Researcher: The target is a bacterial protein containing a pyrroline-5-carboxylate reductase dimerisation domain. The site spans helical surfaces and an exposed strand, and the binder is a 71-residue minibinder.

Target: MNDDDLKIVKDIFNSFGKSEVIDESLMDCVIGVSGSSPAYVFMFMEAMADAAVQTGMKRDMAYKFVAQSVLGASKMLMETHKHPGELKDMVCSPAGTTIKAVEVLEKYGLRNAVIQAQLACVEKSREMSEK

Starting binder: EKDKYPIKIAVFGGIGLPPGNVLLLRFSREDLAEAIPSLLEVREEIEKDPDSFFNLIYDRKTNTFRLEKVQ

Folding the sequences together gives this model.
Amino acid sequence: MNDDDLKIVKDIFNSFGKSEVIDESLMDCVIGVSGSSPAYVFMFMEAMADAAVQTGMKRDMAYKFVAQSVLGASKMLMETHKHPGELKDMVCSPAGTTIKAVEVLEKYGLRNAVIQAQLACVEKSREMSEK
Amino acid sequence: EKDKYPIKIAVFGGIGLPPGNVLLLRFSREDLAEAIPSLLEVREEIEKDPDSFFNLIYDRKTNTFRLEKVQ
């Protein structure tokens, strides 16, 4: 019924990575969202660790806590199938510390910084493909 | 339909590949079928050395896959 060779190839890829069949128009988008984004995530993790050190944590411990926090958030998205906005609300108690941090991140434009960085990556990828 | 390589696959990091190792592949159905043997060799090589990370390399001229070990 379906293409058995495609299923075999996807099964092989998925045994040591992740694979998705995609449309040609999304090739550069994938570079931005998956190819380059680990660098942005590492920058985010460095910032969290710096703040932890500024508030009294030793550097080695800061990276352990930060890595676990980022892993946990990613795992919640993948396993619960819930909207990330809902997951964010679940950890923001009324008048709590988390919603205060969110307020500050909104003030400094976190969302737009990430969007513009990724769009720049995609545009750069498209320019390189045209050459 | 009019595309020489209608099957497009993105492969991304997982057990044997580091994050950011994204491979964008374009296949005809014939190329897909012909690539299976070298993919099986790649899987076997990863299984023999599960503590290493590898970059997955695709060679369009030979339509084969191979690995480069990331130290």

Modeller: Every structure and outcome here is computed, with no measured affinity behind it. The binder's first strand pairs with target K18 to I22, its first helix covers the hydrophobic face from target L6 to F16, and its second strand meets target M27.

Researcher: Does R43Q push predicted affinity up or down?

Modeller: Neither, it seems. In the binder's first helix, arginine only grazes target I12, S15 and F16. Glutamine rests against I12 and hydrogen-bonds to S15, without evident benefit. R43 stays.

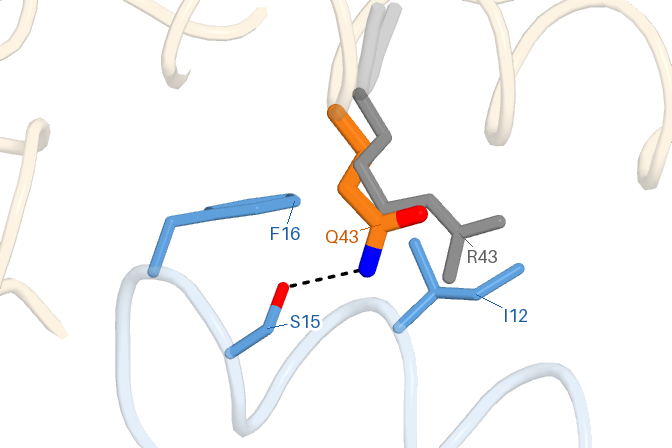
R43Q beside target I12, S15 and F16, with the old side chain gray, the new one orange and target residues blue. Each close-up shows one of several predicted models, with close polar atoms joined by dashes; the text goes by what most predictions agree on, which may be fewer bonds.

Researcher: For L24N, which way does modelled binding move?

Modeller: Upward. Leucine on the second strand lies against target M27, V30 and I31. Asparagine keeps only M27 but hydrogen-bonds to its backbone, which may outweigh the lost hydrophobic contact. Binder A10 also reaches target V30, while binder K8 stops nestling against target I22. L24N enters the parent sequence.

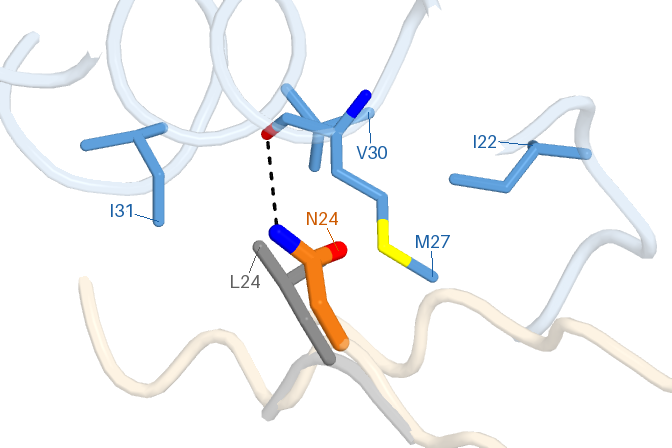
L24N with target I22, M27, V30 and I31.

Researcher: Is R29H a predicted gain, a loss or neutral?

Modeller: Neutral. This first-helix position trades contact with target M1 for contact and a hydrogen bond with target N2. The chain end is probably too mobile to reward either choice. R29 stays.

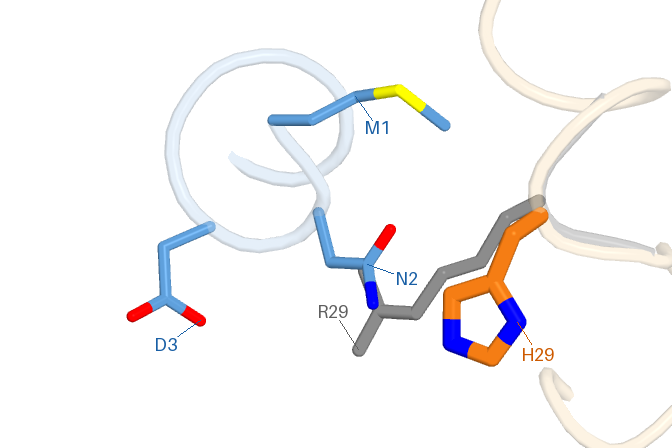
R29H with target M1, N2 and D3.

Researcher: Where does R43K land relative to the parent sequence?

Modeller: On par in the predictions. Lysine keeps the charge and the contacts with target I12 and F16, adding S15. This position appears to accept various long polar side chains. Arginine remains.

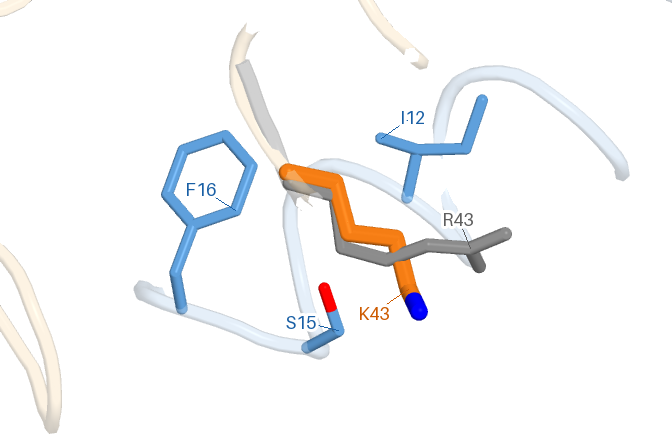
R43K with target I12, S15 and F16.

Researcher: Do I9L and N24D together impair predicted binding?

Modeller: Yes, severely, with no reliable bound arrangement. Binder I9, on the first strand, touches target F13, and leucine suits strands less well. Aspartate adds charge and lacks the amide that can donate to target M27's backbone. Either could be responsible, and both are dropped.

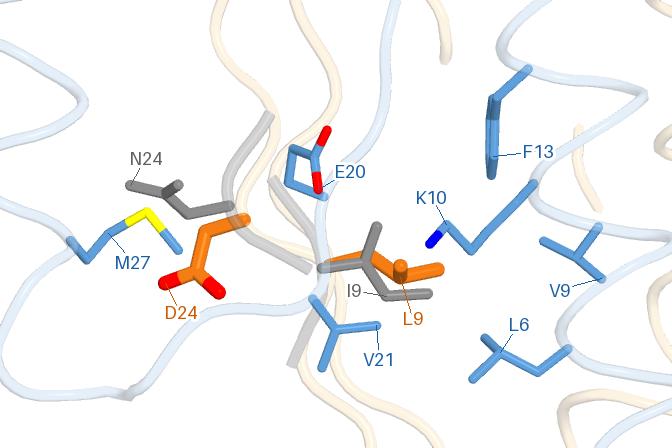
I9L and N24D with target L6, V9, K10, F13, E20, V21 and M27.

Researcher: Do I36F and R43Q raise or lower expected affinity?

Modeller: They lower it sharply, and the docking becomes uncertain. Binder I36 fits against target I8 and V9, where a ring might crowd the helices. R43Q was neutral earlier, so suspicion falls on I36F, though it is untested alone. Neither is kept.

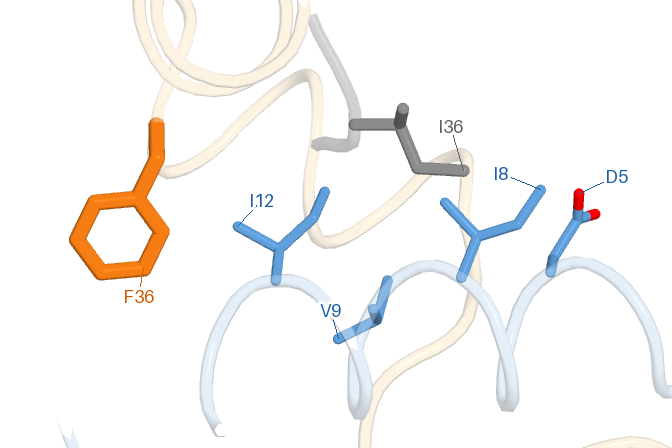
I36F, laid onto the earlier design's pose, with target D5, I8, V9 and I12.

Researcher: In which direction does G16N shift computed binding?

Modeller: Upward. This loop glycine makes a backbone hydrogen bond with target F16. Asparagine preserves it and adds a side chain against that residue, perhaps seating the loop better. Another backbone bond to F16 passes from binder I15 to L17, and binder F12 reaches target S34. G16N is carried forward.

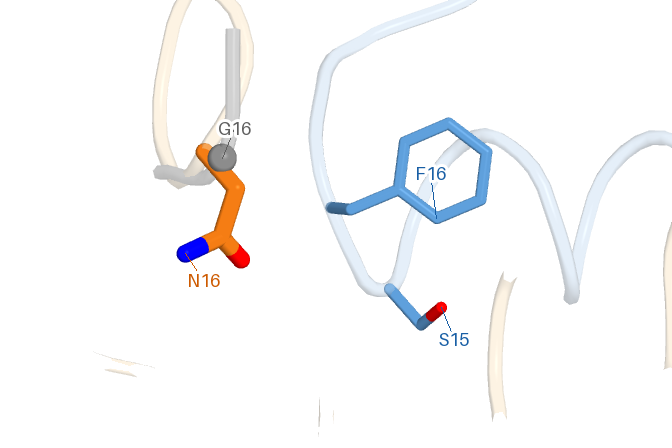
G16N with target S15 and F16.

Researcher: How would you label L40A: gain, loss or neutral?

Modeller: A large predicted loss, leaving no dependable complex. Leucine in the first helix covers target I12, and alanine is probably too short to shield that hydrophobic side chain. The replacement is discarded.

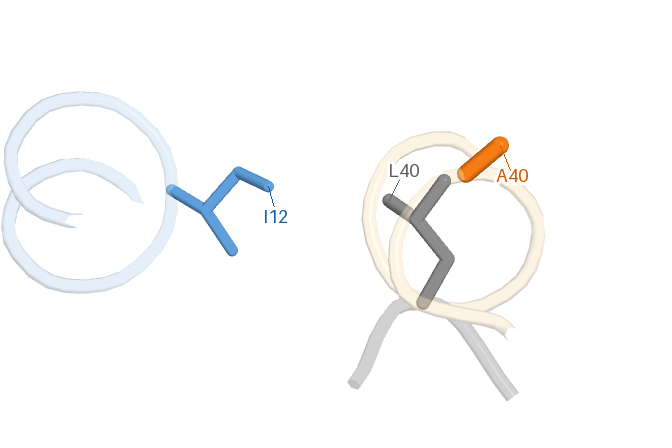
L40A with target I12.

Researcher: Where does R26I stand against the parent sequence?

Modeller: Far below it in predicted binding, with the binder's placement unresolved. This second-strand arginine forms a salt bridge with target E24 and leans on target M27. Isoleucine cannot pair with the acid, a likely cause. R26 stays.

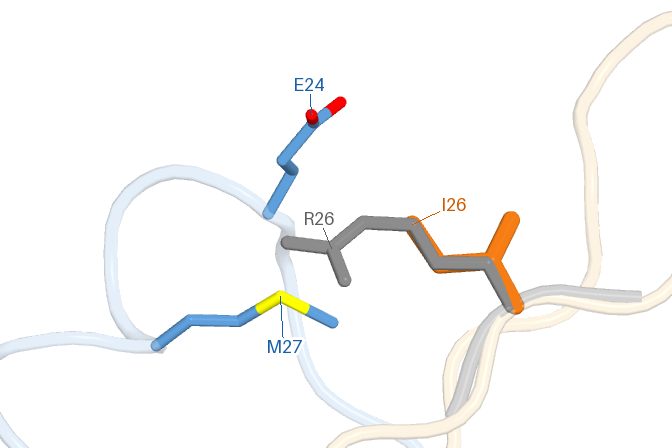
R26I with target E24 and M27.

Researcher: Does L32S weaken modelled binding?

Modeller: Yes, greatly. Leucine in the first helix nestles among target D5, L6 and V9. Small, polar serine reaches only D5, presumably leaving the hydrophobic pair poorly covered, even though binder I7 now touches L6. Leucine is retained.

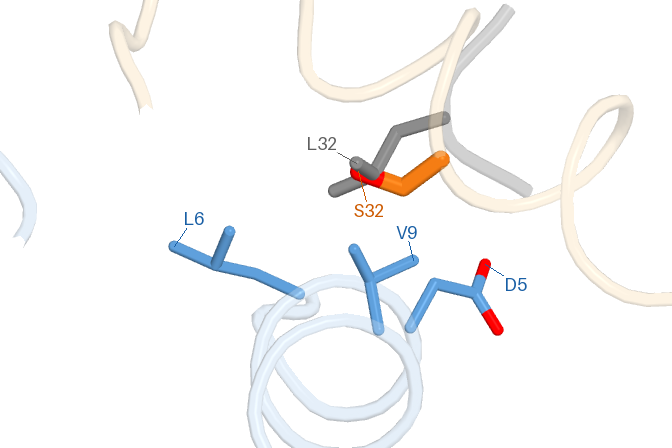
L32S with target D5, L6 and V9.

Researcher: Does F12D send predicted affinity up or down?

Modeller: Down. The first-strand phenylalanine spreads over target K18, S19, E20 and S34. Aspartate keeps the backbone bond to K18 and hydrogen-bonds to S34, but gives up that broad coverage and may be repelled by E20. F12 stays.

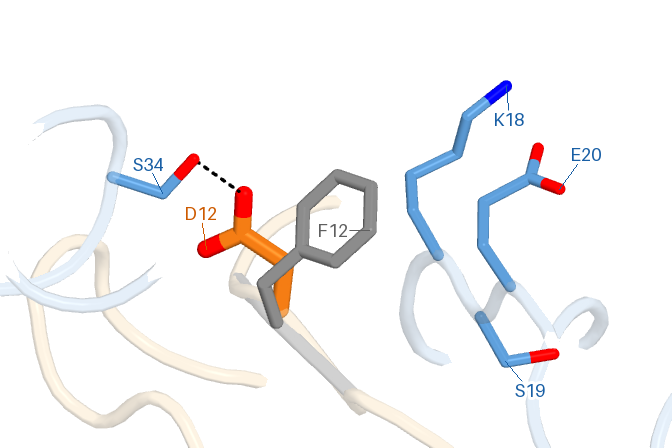
F12D with target K18, S19, E20 and S34.

Researcher: For V11D with N24V, which way does expected binding go?

Modeller: Steeply downward, and no trustworthy docking emerges. Binder V11, on the first strand, touches target F13, an unfriendly setting for a charge. Valine at 24 cannot make asparagine's hydrogen bond to target M27. Their effects cannot be separated, and neither is kept.

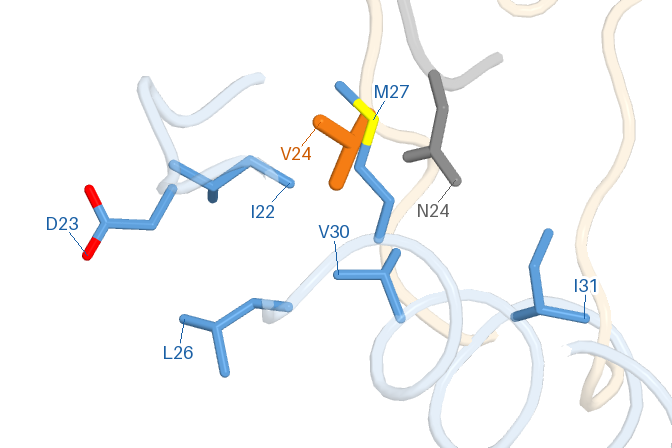
N24V, laid onto the earlier design's pose, with target I22, D23, L26, M27, V30 and I31.

Researcher: Is L32F a gain, a loss or neutral?

Modeller: A predicted loss. Phenylalanine meets the same target D5, L6 and V9 as leucine, so the contacts don't explain it. A rigid ring may simply fit less comfortably. L32 stays.

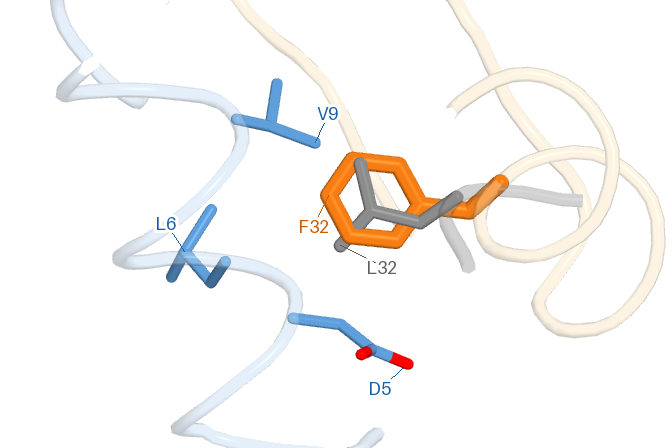
L32F with target D5, L6 and V9.

Researcher: Where do I15K and L40Y land relative to the parent sequence?

Modeller: Above it in the predictions. In the loop, lysine keeps isoleucine's contact with target F16 and takes over a backbone bond to it from binder L17. Tyrosine covers target I12 as leucine did, consistent with a need for bulk. Binder G13 gains a backbone bond to target K18, while binder F12 leaves target S34. Both replacements are carried forward, and neither can be credited alone.

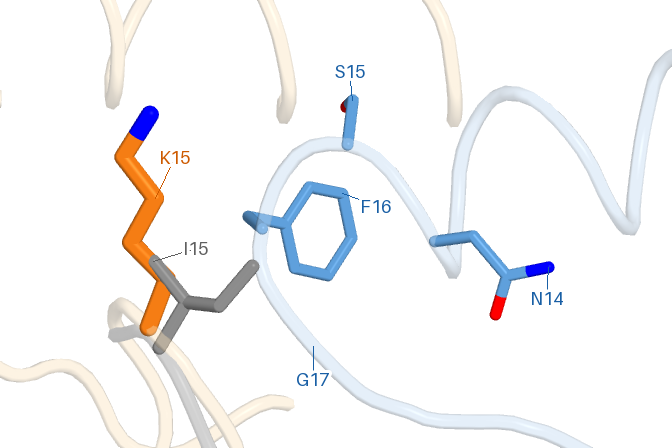
I15K with target N14, S15, F16 and G17.

Researcher: Do A10H and L32M impair computed binding?

Modeller: No, it is left about intact. On the first strand, histidine keeps alanine's backbone bond to target E20 and its contacts with target I22 and V30, adding a hydrogen bond to target S34. Flexible methionine preserves leucine's contacts with target D5, L6 and V9. Binder G13 loses its bond to target K18, so gains and losses may cancel. The parent sequence stands.

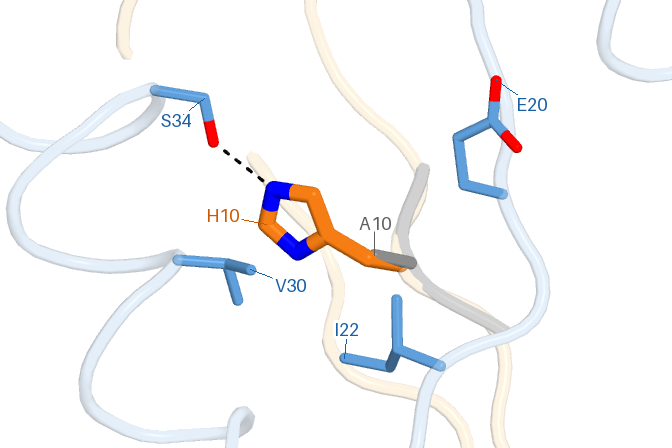
A10H with target E20, I22, V30 and S34.

Researcher: Do F12N and V22R move predicted affinity up or down?

Modeller: Far down. Asparagine keeps the backbone bond to target K18 but loses the ring's coverage of K18 to E20. The loop valine sits against target V30, I31, S34 and G35, whereas arginine finds no lasting partner. Both remove nonpolar contact, so either may contribute. They are dropped.

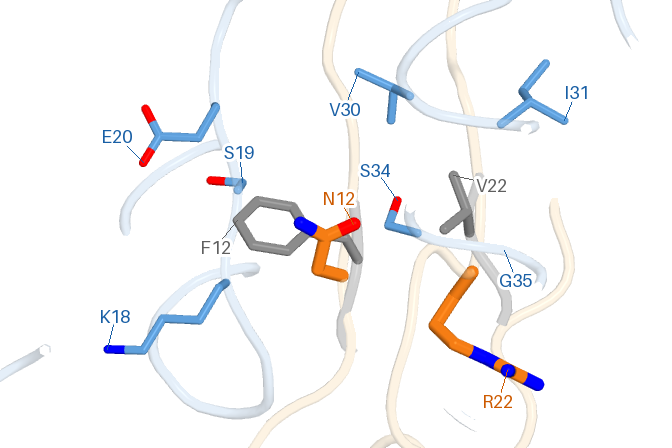
F12N and V22R with target K18, S19, E20, V30, I31, S34 and G35.

Researcher: Which design is best overall?

Modeller: The one carrying I15K, G16N, L24N and L40Y. Its predicted binding is far better than the starting binder's, with a confidently modelled interface.

Final binder: EKDKYPIKIAVFGGKNLPPGNVLNLRFSREDLAEAIPSLYEVREEIEKDPDSFFNLIYDRKTNTFRLEKVQ

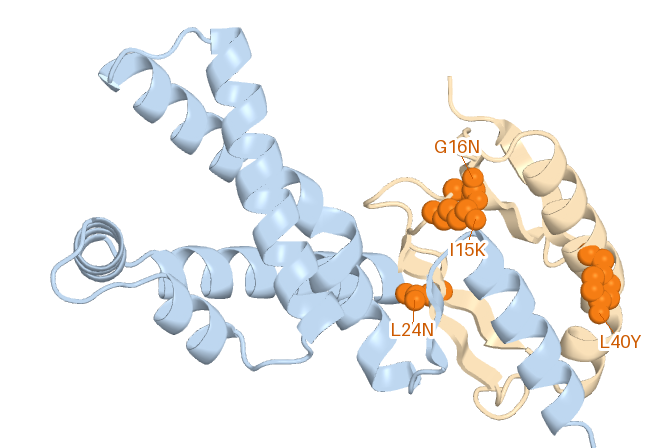
The final complex, with the target pale blue, the binder pale orange and the changed side chains as orange spheres.

Researcher: What does this target want from a binder?

Modeller: The predictions favor backbone pairing from binder K8, A10, F12 and G13 along target K18 to I22, with an aromatic side chain at binder 12. The target's hydrophobic helix is best met by a flexible nonpolar residue at binder 32, a bulky one at 40 and probably isoleucine at 36. Binder I9, V11, L25, L39, L56 and F65 surround target F13, and binder V22 covers target V30 and I31, though none of these is tested alone.

Polar groups are favored in particular places: binder N24 at target M27's backbone, binder R26 opposite target E24, and binder N16, alongside K15, at target F16. Binder positions 29 and 43 tolerate the polar alternatives tried. The predictions discourage shrinking 32 or 40, putting a ring at 32, making 12 small and polar, or removing the salt bridge at 26.